The target is 2-amino-4-hydroxy-6-hydroxymethyldihydropteridine diphosphokinase from Veillonellaceae.

Target sequence: MKYFISIGSNEGPSEEIMGAALHKLSLMPFLSISKVSSLYKTPPWGKTDQAEFLNAVIEADWQGTPEELMRLLLDTENSFGRKRMMRWGPRTLDLDLLYGENVEKQTEFLKLPHPFFWERLFVLVPFAEIMPYFIFKGQDIQSRIRELGGGREIVKQEITGKGEYLWQTK

Starting minibinder: QYYNFKFSAKEKRRMYEALEKWLLKQIAEGEKELEELRKSKDDSAEAKREIREVERDLKRMRRMLEEVRKLMRAM

Structure prediction before any mutation:
Amino acid sequence: MKYFISIGSNEGPSEEIMGAALHKLSLMPFLSISKVSSLYKTPPWGKTDQAEFLNAVIEADWQGTPEELMRLLLDTENSFGRKRMMRWGPRTLDLDLLYGENVEKQTEFLKLPHPFFWERLFVLVPFAEIMPYFIFKGQDIQSRIRELGGGREIVKQEITGKGEYLWQTK
Amino acid sequence: QYYNFKFSAKEKRRMYEALEKWLLKQIAEGEKELEELRKSKDDSAEAKREIREVERDLKRMRRMLEEVRKLMRAM
């Protein structure tokens, strides 16, 4: 089954943290990463000295249950210190299970589709990069992005030189 | 369209070395702060809570360092 996962980091060496998390996921049995969006930046809110938010969306094929995938994502977050590091540490890694093809769950442990995935430009913009014709509840994703204000503040990160960044788009 | 998710060995090494260096710096700073807090004679509940928070954060960072080193060996 195909699943869509949001990956984000808003503190610390975020690109490296996200790259390491993606590397760890790529080593997991029964999980196959098929698409990875570009990295997108969102300016920090409020304070000028805070790190930018980085976000991407990945498409993965998973052979297990949705609940097993959610646990795997939680374990990966824990490996990279999901909670804010007090005093000197930025928050490091968020993984959200967004959507699964032909999968619907409404339990306390797992909600699929994610209740806010259709509301968040920082999810939808990278999602639309890898799924430009995606339709949800009769609405195409490009129309939804426009409806939410277009996402001008969500800026694709420029890749500087071949091999300088772990995050590359074909 | 497929994203080519690729790490060259050189790029992976640079990434993990940067992460390891950052974590080691954070741990050293946390250890220094913990030492300073423990030298204080403030026995208040707030002071004790602050020590526990620093200890918890150090434990998380050491766990992350261990994971980074494990991934480095898996290259």
């Amino acid at each position: 089954m195909k699943y869509f996962i949001s990956i984000g980091s808003n503190e610390g060496p975020s690109e490296e943290i996200m790259g390491a998390a993606l590397h760890k996921l790529s080593l997991m049995p029964f999980l196959s990463i098929s698409k990875v969006s570009s990295l997108y930046k969102t300016p920090p809110w409020g304070k000028t000295d805070q790190a930018e938010f980085l976000n991407a969306v990945i498409e993965a094929d998973w052979q297990g249950t949705p609940e097993e995938l959610m646990r795997l994502l939680l374990d990966t977050e824990n490996s990279f210190g999901r909670k804010r590091m007090m005093r000197w540490g930025p928050r490091t890694l968020d993984l959200d299970l967004l959507y699964g093809e032909n999968v619907e769950k409404q339990t306390e442990f797992l909600k699929l589709p994610h209740p806010f995935f259709w509301e968040r430009l920082f999810v939808l913009v990278p999602f639309a990069e890898i799924m430009p014709y995606f339709i949800f509840k009769g609405q195409d994703i490009q129309s939804r992005i426009r409806e939410l204000g277009g996402g001008r503040e969500i800026v694709k990160q420029e890749i500087t030189g071949k091999g300088e960044y772990l995050w590359q788009t074909k | 369209q497929y994203y080519n998710f690729k790490f060259s060995a050189k790029e992976k090494r640079r990434m993990y070395e940067a992460l390891e260096k950052w974590l080691l710096k954070q741990i050293a700073e946390g250890e220094k702060e913990l030492e300073e807090l423990r030298k204080s004679k403030d026995d208040s509940a707030e002071a004790k809570r602050e020590i526990r928070e620093v200890e918890r954060d150090l434990k998380r960072m050491r766990r992350m360092l261990e994971e980074v080193r494990k991934l480095m060996r898996a290259m």

All structures and binding outcomes here come from computation, not experiment.

## Trial 1

Problem: Binder residues E53 and M61, in helix 2, make no lasting contact with the target. What does E53→Q + M61→I do?

Solution: Predicted binding is essentially unchanged, so the starting design remains the incumbent, the best so far. Neither new side chain engages the target, which probably explains why.

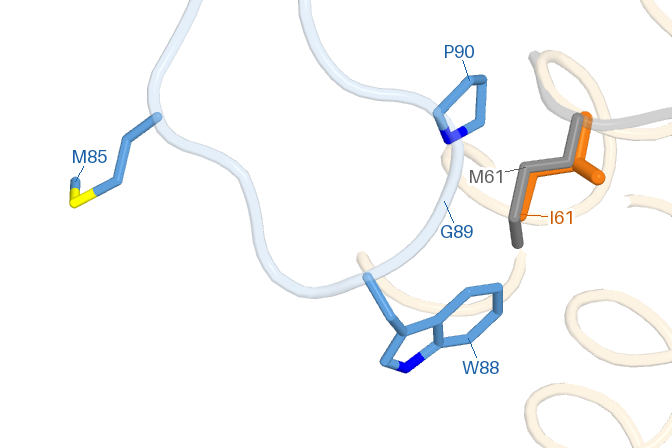
M61→I, with the old side chain gray, the new one orange, and target M85, W88, G89 and P90 blue. Only one of the repeated predictions is pictured each time, with dashes for its possible hydrogen bonds; the text follows the consensus of the predictions, so the two can differ.

## Trial 2

Problem: Binder loop residue N4 grazes target Q168, while E50 and M61 in helix 2 lack regular partners. How does N4→G + E50→Q + M61→F fare?

Solution: It brings a large predicted gain and becomes the incumbent. G4 brushes target W167, Q168 and T169, and F61 brushes target E11. Binder D57 gains a salt bridge to target K83, and binder R60 a hydrogen bond to the target's G81 backbone. These indirect additions may explain the gain, but no single mutation can be credited.

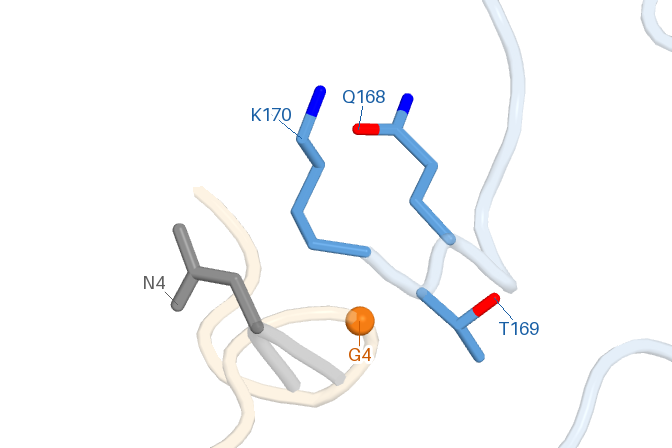
N4→G beside target Q168, T169 and K170.

## Trial 3

Problem: Binder loop residue F7 rests on target G19 and L166. In helix 1, R14 touches target E164, and L19 touches target P13 and I17. What follows from F7→Y + R14→I + L19→M?

Solution: The variant is predicted to bind more weakly. Y7 hydrogen-bonds to the target's L166 backbone, I14 touches L166, and M19 meets target E16, I17, A20 and F80. Helix 2 loses contacts with target F80 and K24, perhaps outweighing these additions.

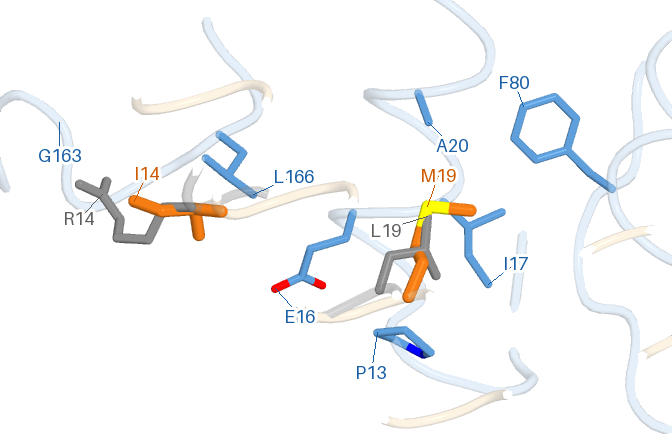
L19→M + R14→I with target P13, E16, I17, A20, F80 and L166.

## Trial 4

Problem: Binder F7 touches target G19 and L166. Y16, in helix 1, contacts target A20 and hydrogen-bonds to H23. E67, in helix 2, contacts target S79 and F80 and salt-bridges K24. What about F7→Y + Y16→L + E67→Y?

Solution: The predicted loss is large. No reliable bound arrangement emerges, so the new contacts are unknown. Leucine cannot keep the hydrogen bond, nor tyrosine the salt bridge, and either could matter.

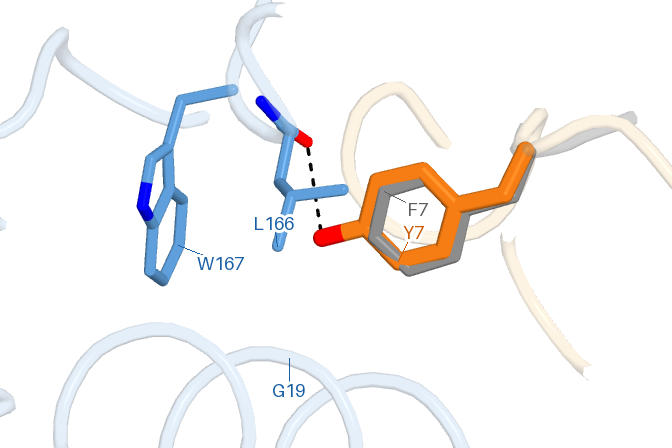
F7→Y with target G19, L166 and W167.

## Trial 5

Problem: Neither K6 in the binder's loop nor R56 in helix 2 consistently reaches the target. What does K6→G + R56→E do?

Solution: This design is predicted to bind more tightly and becomes the incumbent. G6 skims target L166, E56 stays uninvolved, and binder R63 gains a hydrogen bond to the target's N78 backbone. Glycine may help the loop settle, or the charge reversal may reposition nearby arginines; the trial cannot separate these.

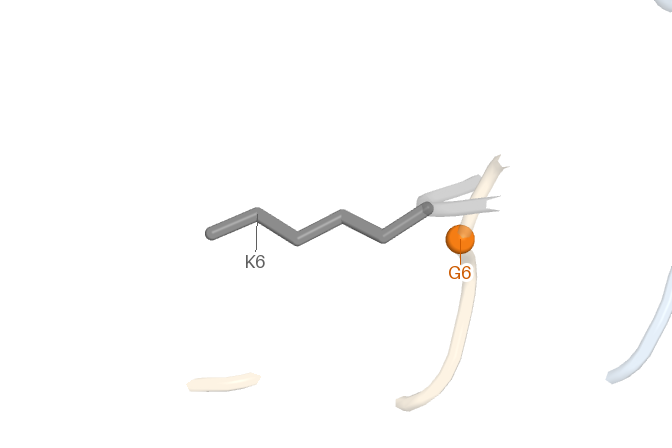
K6→G, with no target residue near enough to draw.

## Trial 6

Problem: Binder W22, in helix 1, covers target G12 and P13, and M64, in helix 2, lies against target I17 and F80. How does W22→F + M64→W compare?

Solution: It is predicted to bind much more weakly. F22 keeps the same partners, but W64 trades target I17 for S79 and the binder moves. The salt bridge from binder R60 to target E11 disappears, as does R63's hydrogen bond. Tryptophan may be too bulky where flexible methionine fits.

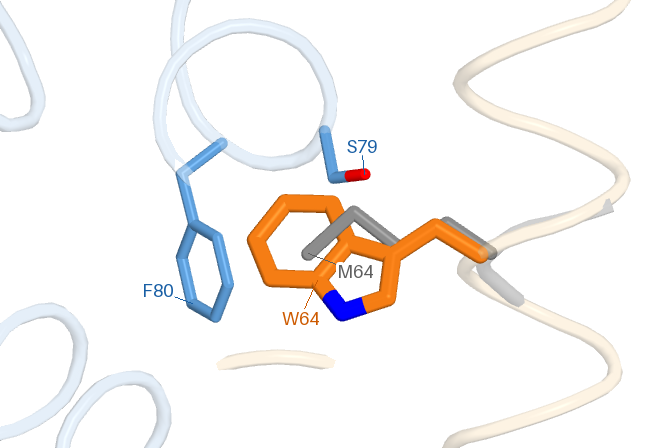
M64→W near target S79 and F80, with the old binder overlaid on the new pose.

## Trial 7

Problem: Binder Y3, in the loop, touches target S34, and binder E11, in helix 1, touches target L166. What comes of Y3→L + E11→Q?

Solution: Predicted binding holds level, and the incumbent stays. L3 loses regular contact, while Q11 hydrogen-bonds to the target's Y165 backbone. Either both positions matter little or the changes offset each other.

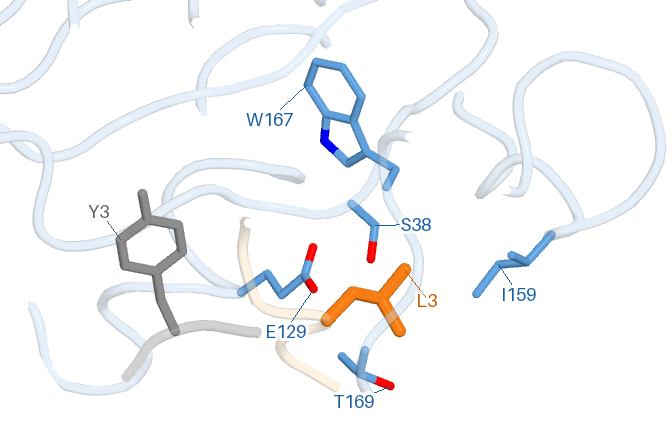
Y3→L near target S38, W167 and T169, with the old binder overlaid on the new pose.

## Trial 8

Problem: Binder loop residue F5 nestles against target L22, V36 and W167. Binder E53 has no partner, and M64 touches target I17 and F80. What does F5→Y + E53→D + M64→W do?

Solution: A large predicted loss follows. Y5 keeps only L22, D53 remains unengaged, and W64 adds target G81. The binder moves, and its R60 lets go of target E11 and G81. Crowding by tryptophan is again plausible, though Y5 may contribute.

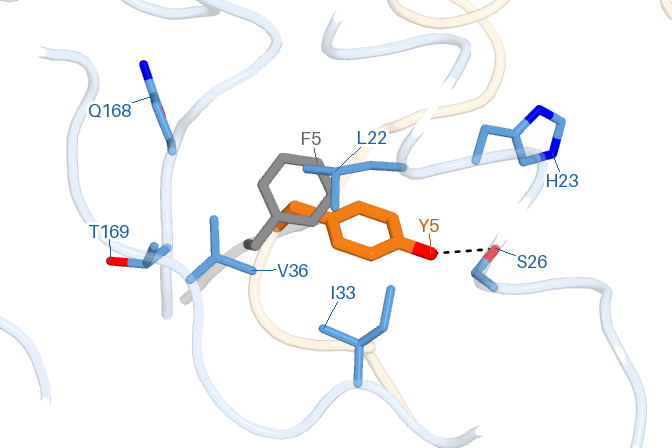
F5→Y among target L22, H23, I33 and V36.

## Trial 9

Problem: Binder Y3 touches target S34, K12 in helix 1 touches target H23, and M64 meets target I17 and F80. How does Y3→L + K12→L + M64→W fare?

Solution: The result is a predicted loss. L3 disengages and L12 retains H23. W64 again reaches target G81 as the binder shifts and its R60 loses target E11 and G81, suggesting that tryptophan displaces the arginine.

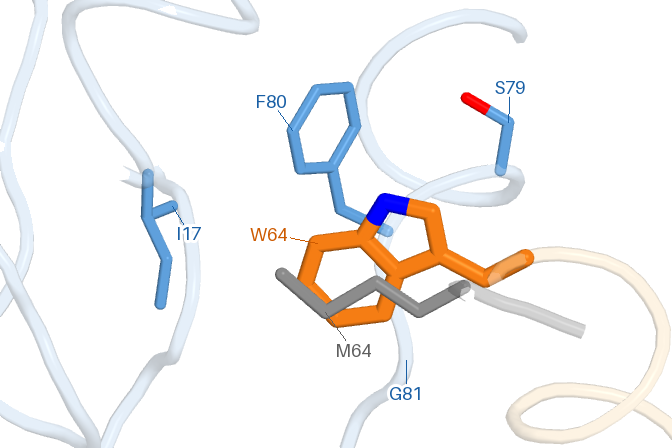
M64→W with target I17, S79, F80 and G81.

## Trial 10

Problem: Binder V54, in helix 2, has no regular target partner, while M64 contacts target I17 and F80. What about V54→T + M64→W?

Solution: The pair is predicted to bind much more weakly. T54 stays uninvolved, W64 adds target G81 and T92, and binder R60 again loses target E11 and G81. Although M64→W is never tested alone, every variant carrying it breaks that salt bridge, making it the likely cause.

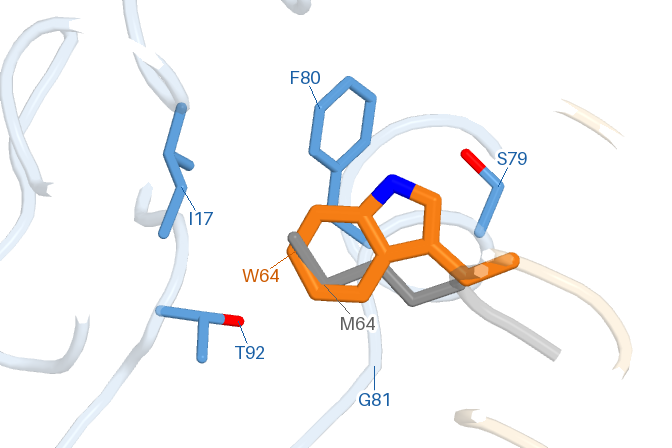
M64→W with target I17, F80, G81 and T92.

## Trial 11

Problem: Binder F7 contacts target G19 and L166, while Y16 contacts target A20 and hydrogen-bonds to H23. What follows from F7→L + Y16→Q?

Solution: The design is predicted to bind more weakly. L7 keeps only L166, and Q16 preserves the hydrogen bond without the ring's packing. Binder M15 also loses target A20. Aromatic surface seems valuable at one or both positions.

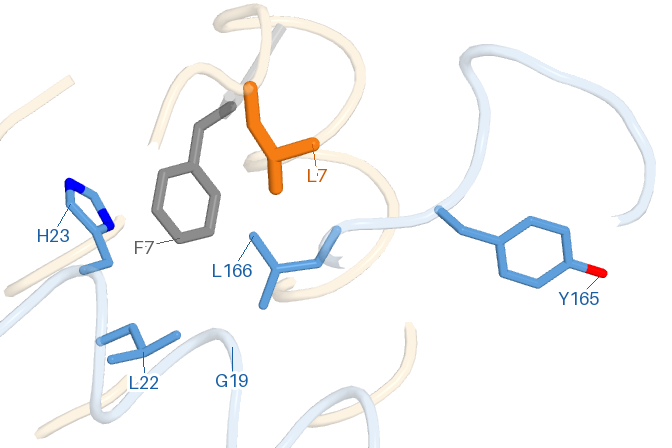
F7→L with target G19, L22, H23 and L166.

## Trial 12

Problem: Binder L19 lies against target E16 and I17. In helix 2, D57 salt-bridges target K83, and R63 hydrogen-bonds to the target's N78 backbone. What does L19→K + D57→E + R63→H do?

Solution: It gives a large predicted loss, with no trustworthy complex to inspect. Burying lysine's charge beside target I17 could be costly, while longer glutamate and shorter histidine could disturb the polar links.

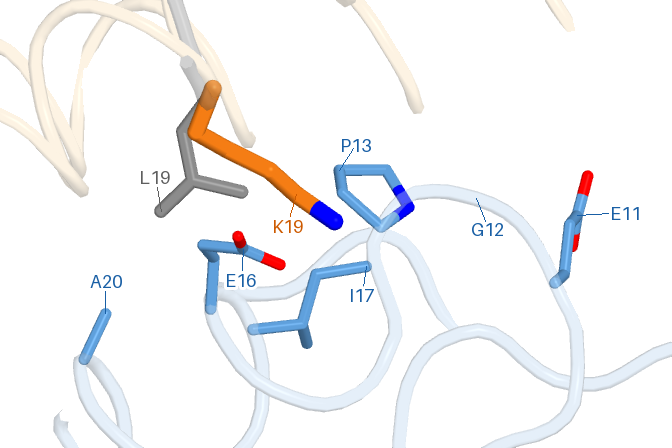
L19→K near target P13, E16, I17 and A20, with the variant overlaid on the incumbent's pose.

## Trial 13

Problem: Binder F7 touches target G19 and L166, and E67 salt-bridges target K24 while touching S79 and F80. How does F7→Y + E67→Q compare?

Solution: Binding is predicted to weaken. Y7 hydrogen-bonds to the backbone of target L166 and W167 but leaves G19. Q67 keeps its neighbours, with a hydrogen bond replacing the salt bridge. The new bonds apparently fail to repay the lost packing or charge pairing.

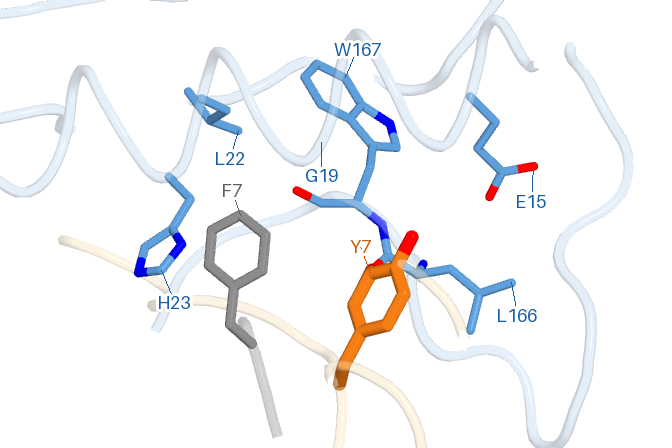
F7→Y among target G19, H23, L166 and W167.

## Trial 14

Problem: In binder helix 1, E11 touches target L166, and M15 spans target E16, G19, A20 and L166. Binder R60 bonds to target E11 and G81. What comes of E11→Q + M15→I + R60→S?

Solution: The variant is predicted to bind far more weakly. Q11 adds a hydrogen bond to the target's Y165 backbone, and I15 keeps methionine's partners. S60 only grazes target G81, R82 and K83. Losing arginine's reach and charge is the likeliest reason, though branched isoleucine may also fit poorly.

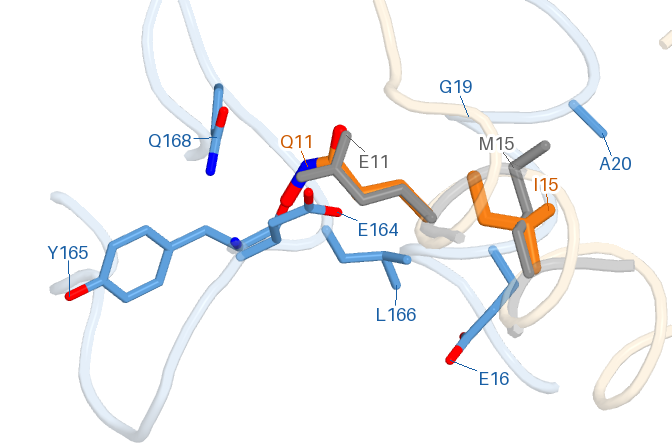
M15→I + E11→Q with target E16, G19, A20, Y165 and L166.

## Trial 15

Problem: Binder F5 contacts target L22, V36 and W167, and binder K12 contacts target H23. What does F5→Y + K12→R do?

Solution: Predicted binding scarcely changes, and the incumbent stays. Y5 retains L22 and V36, and R12 retains H23. These conservative mutations seem tolerated, suggesting that F5→Y is not the main problem in trial 8.

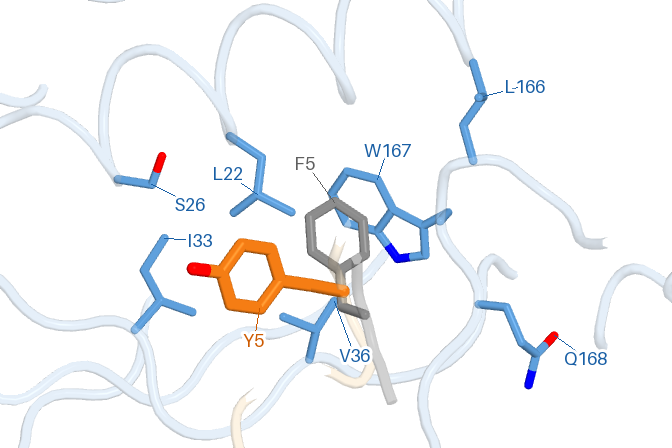
F5→Y with target L22, I33, V36 and W167.

## What the predictions favor

The best design comes from trial 5. It carries N4→G + K6→G + E50→Q + R56→E + M61→F and is predicted to bind far more tightly than the start.

Final sequence: QYYGFGFSAKEKRRMYEALEKWLLKQIAEGEKELEELRKSKDDSAEAKRQIREVEEDLKRFRRMLEEVRKLMRAM

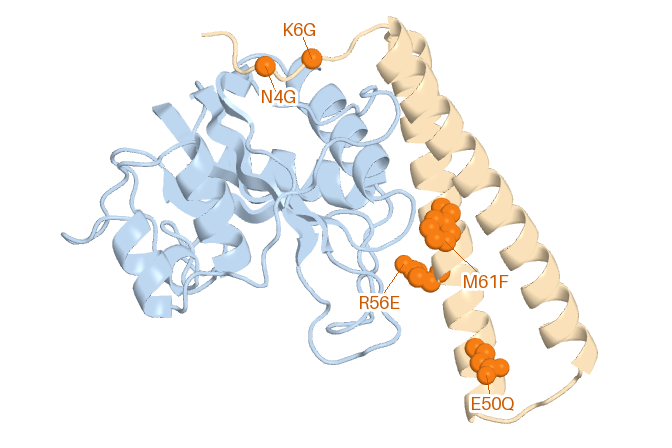
The final complex, with the target pale blue, the binder pale orange and side chains differing from the start as orange spheres.

The predictions favor a hydrophobic core bordered by polar links. In the binder's loop, aromatic F5 covers target L22 and V36, and F7 covers target G19 and L166. Helix 1 supplies nonpolar M15, L19 and W22 along target residues G12 to A20, while Y16 offers target H23 both a ring and a hydrogen bond.

In helix 2, they favor flexible M64 against target I17 and F80, acidic D57 and E67 opposite target K83 and K24, and long arginines at 60 and 63 reaching target E11, G81 and N78. The predicted gains come from mutations outside the core, including glycines in the loop.

Since mutations always come in groups, individual preferences remain inferences. The predictions argue most consistently against tryptophan at binder position 64, and more tentatively against a charge at 19, a short side chain at 60, a neutral one at 67, or replacing F7 and Y16.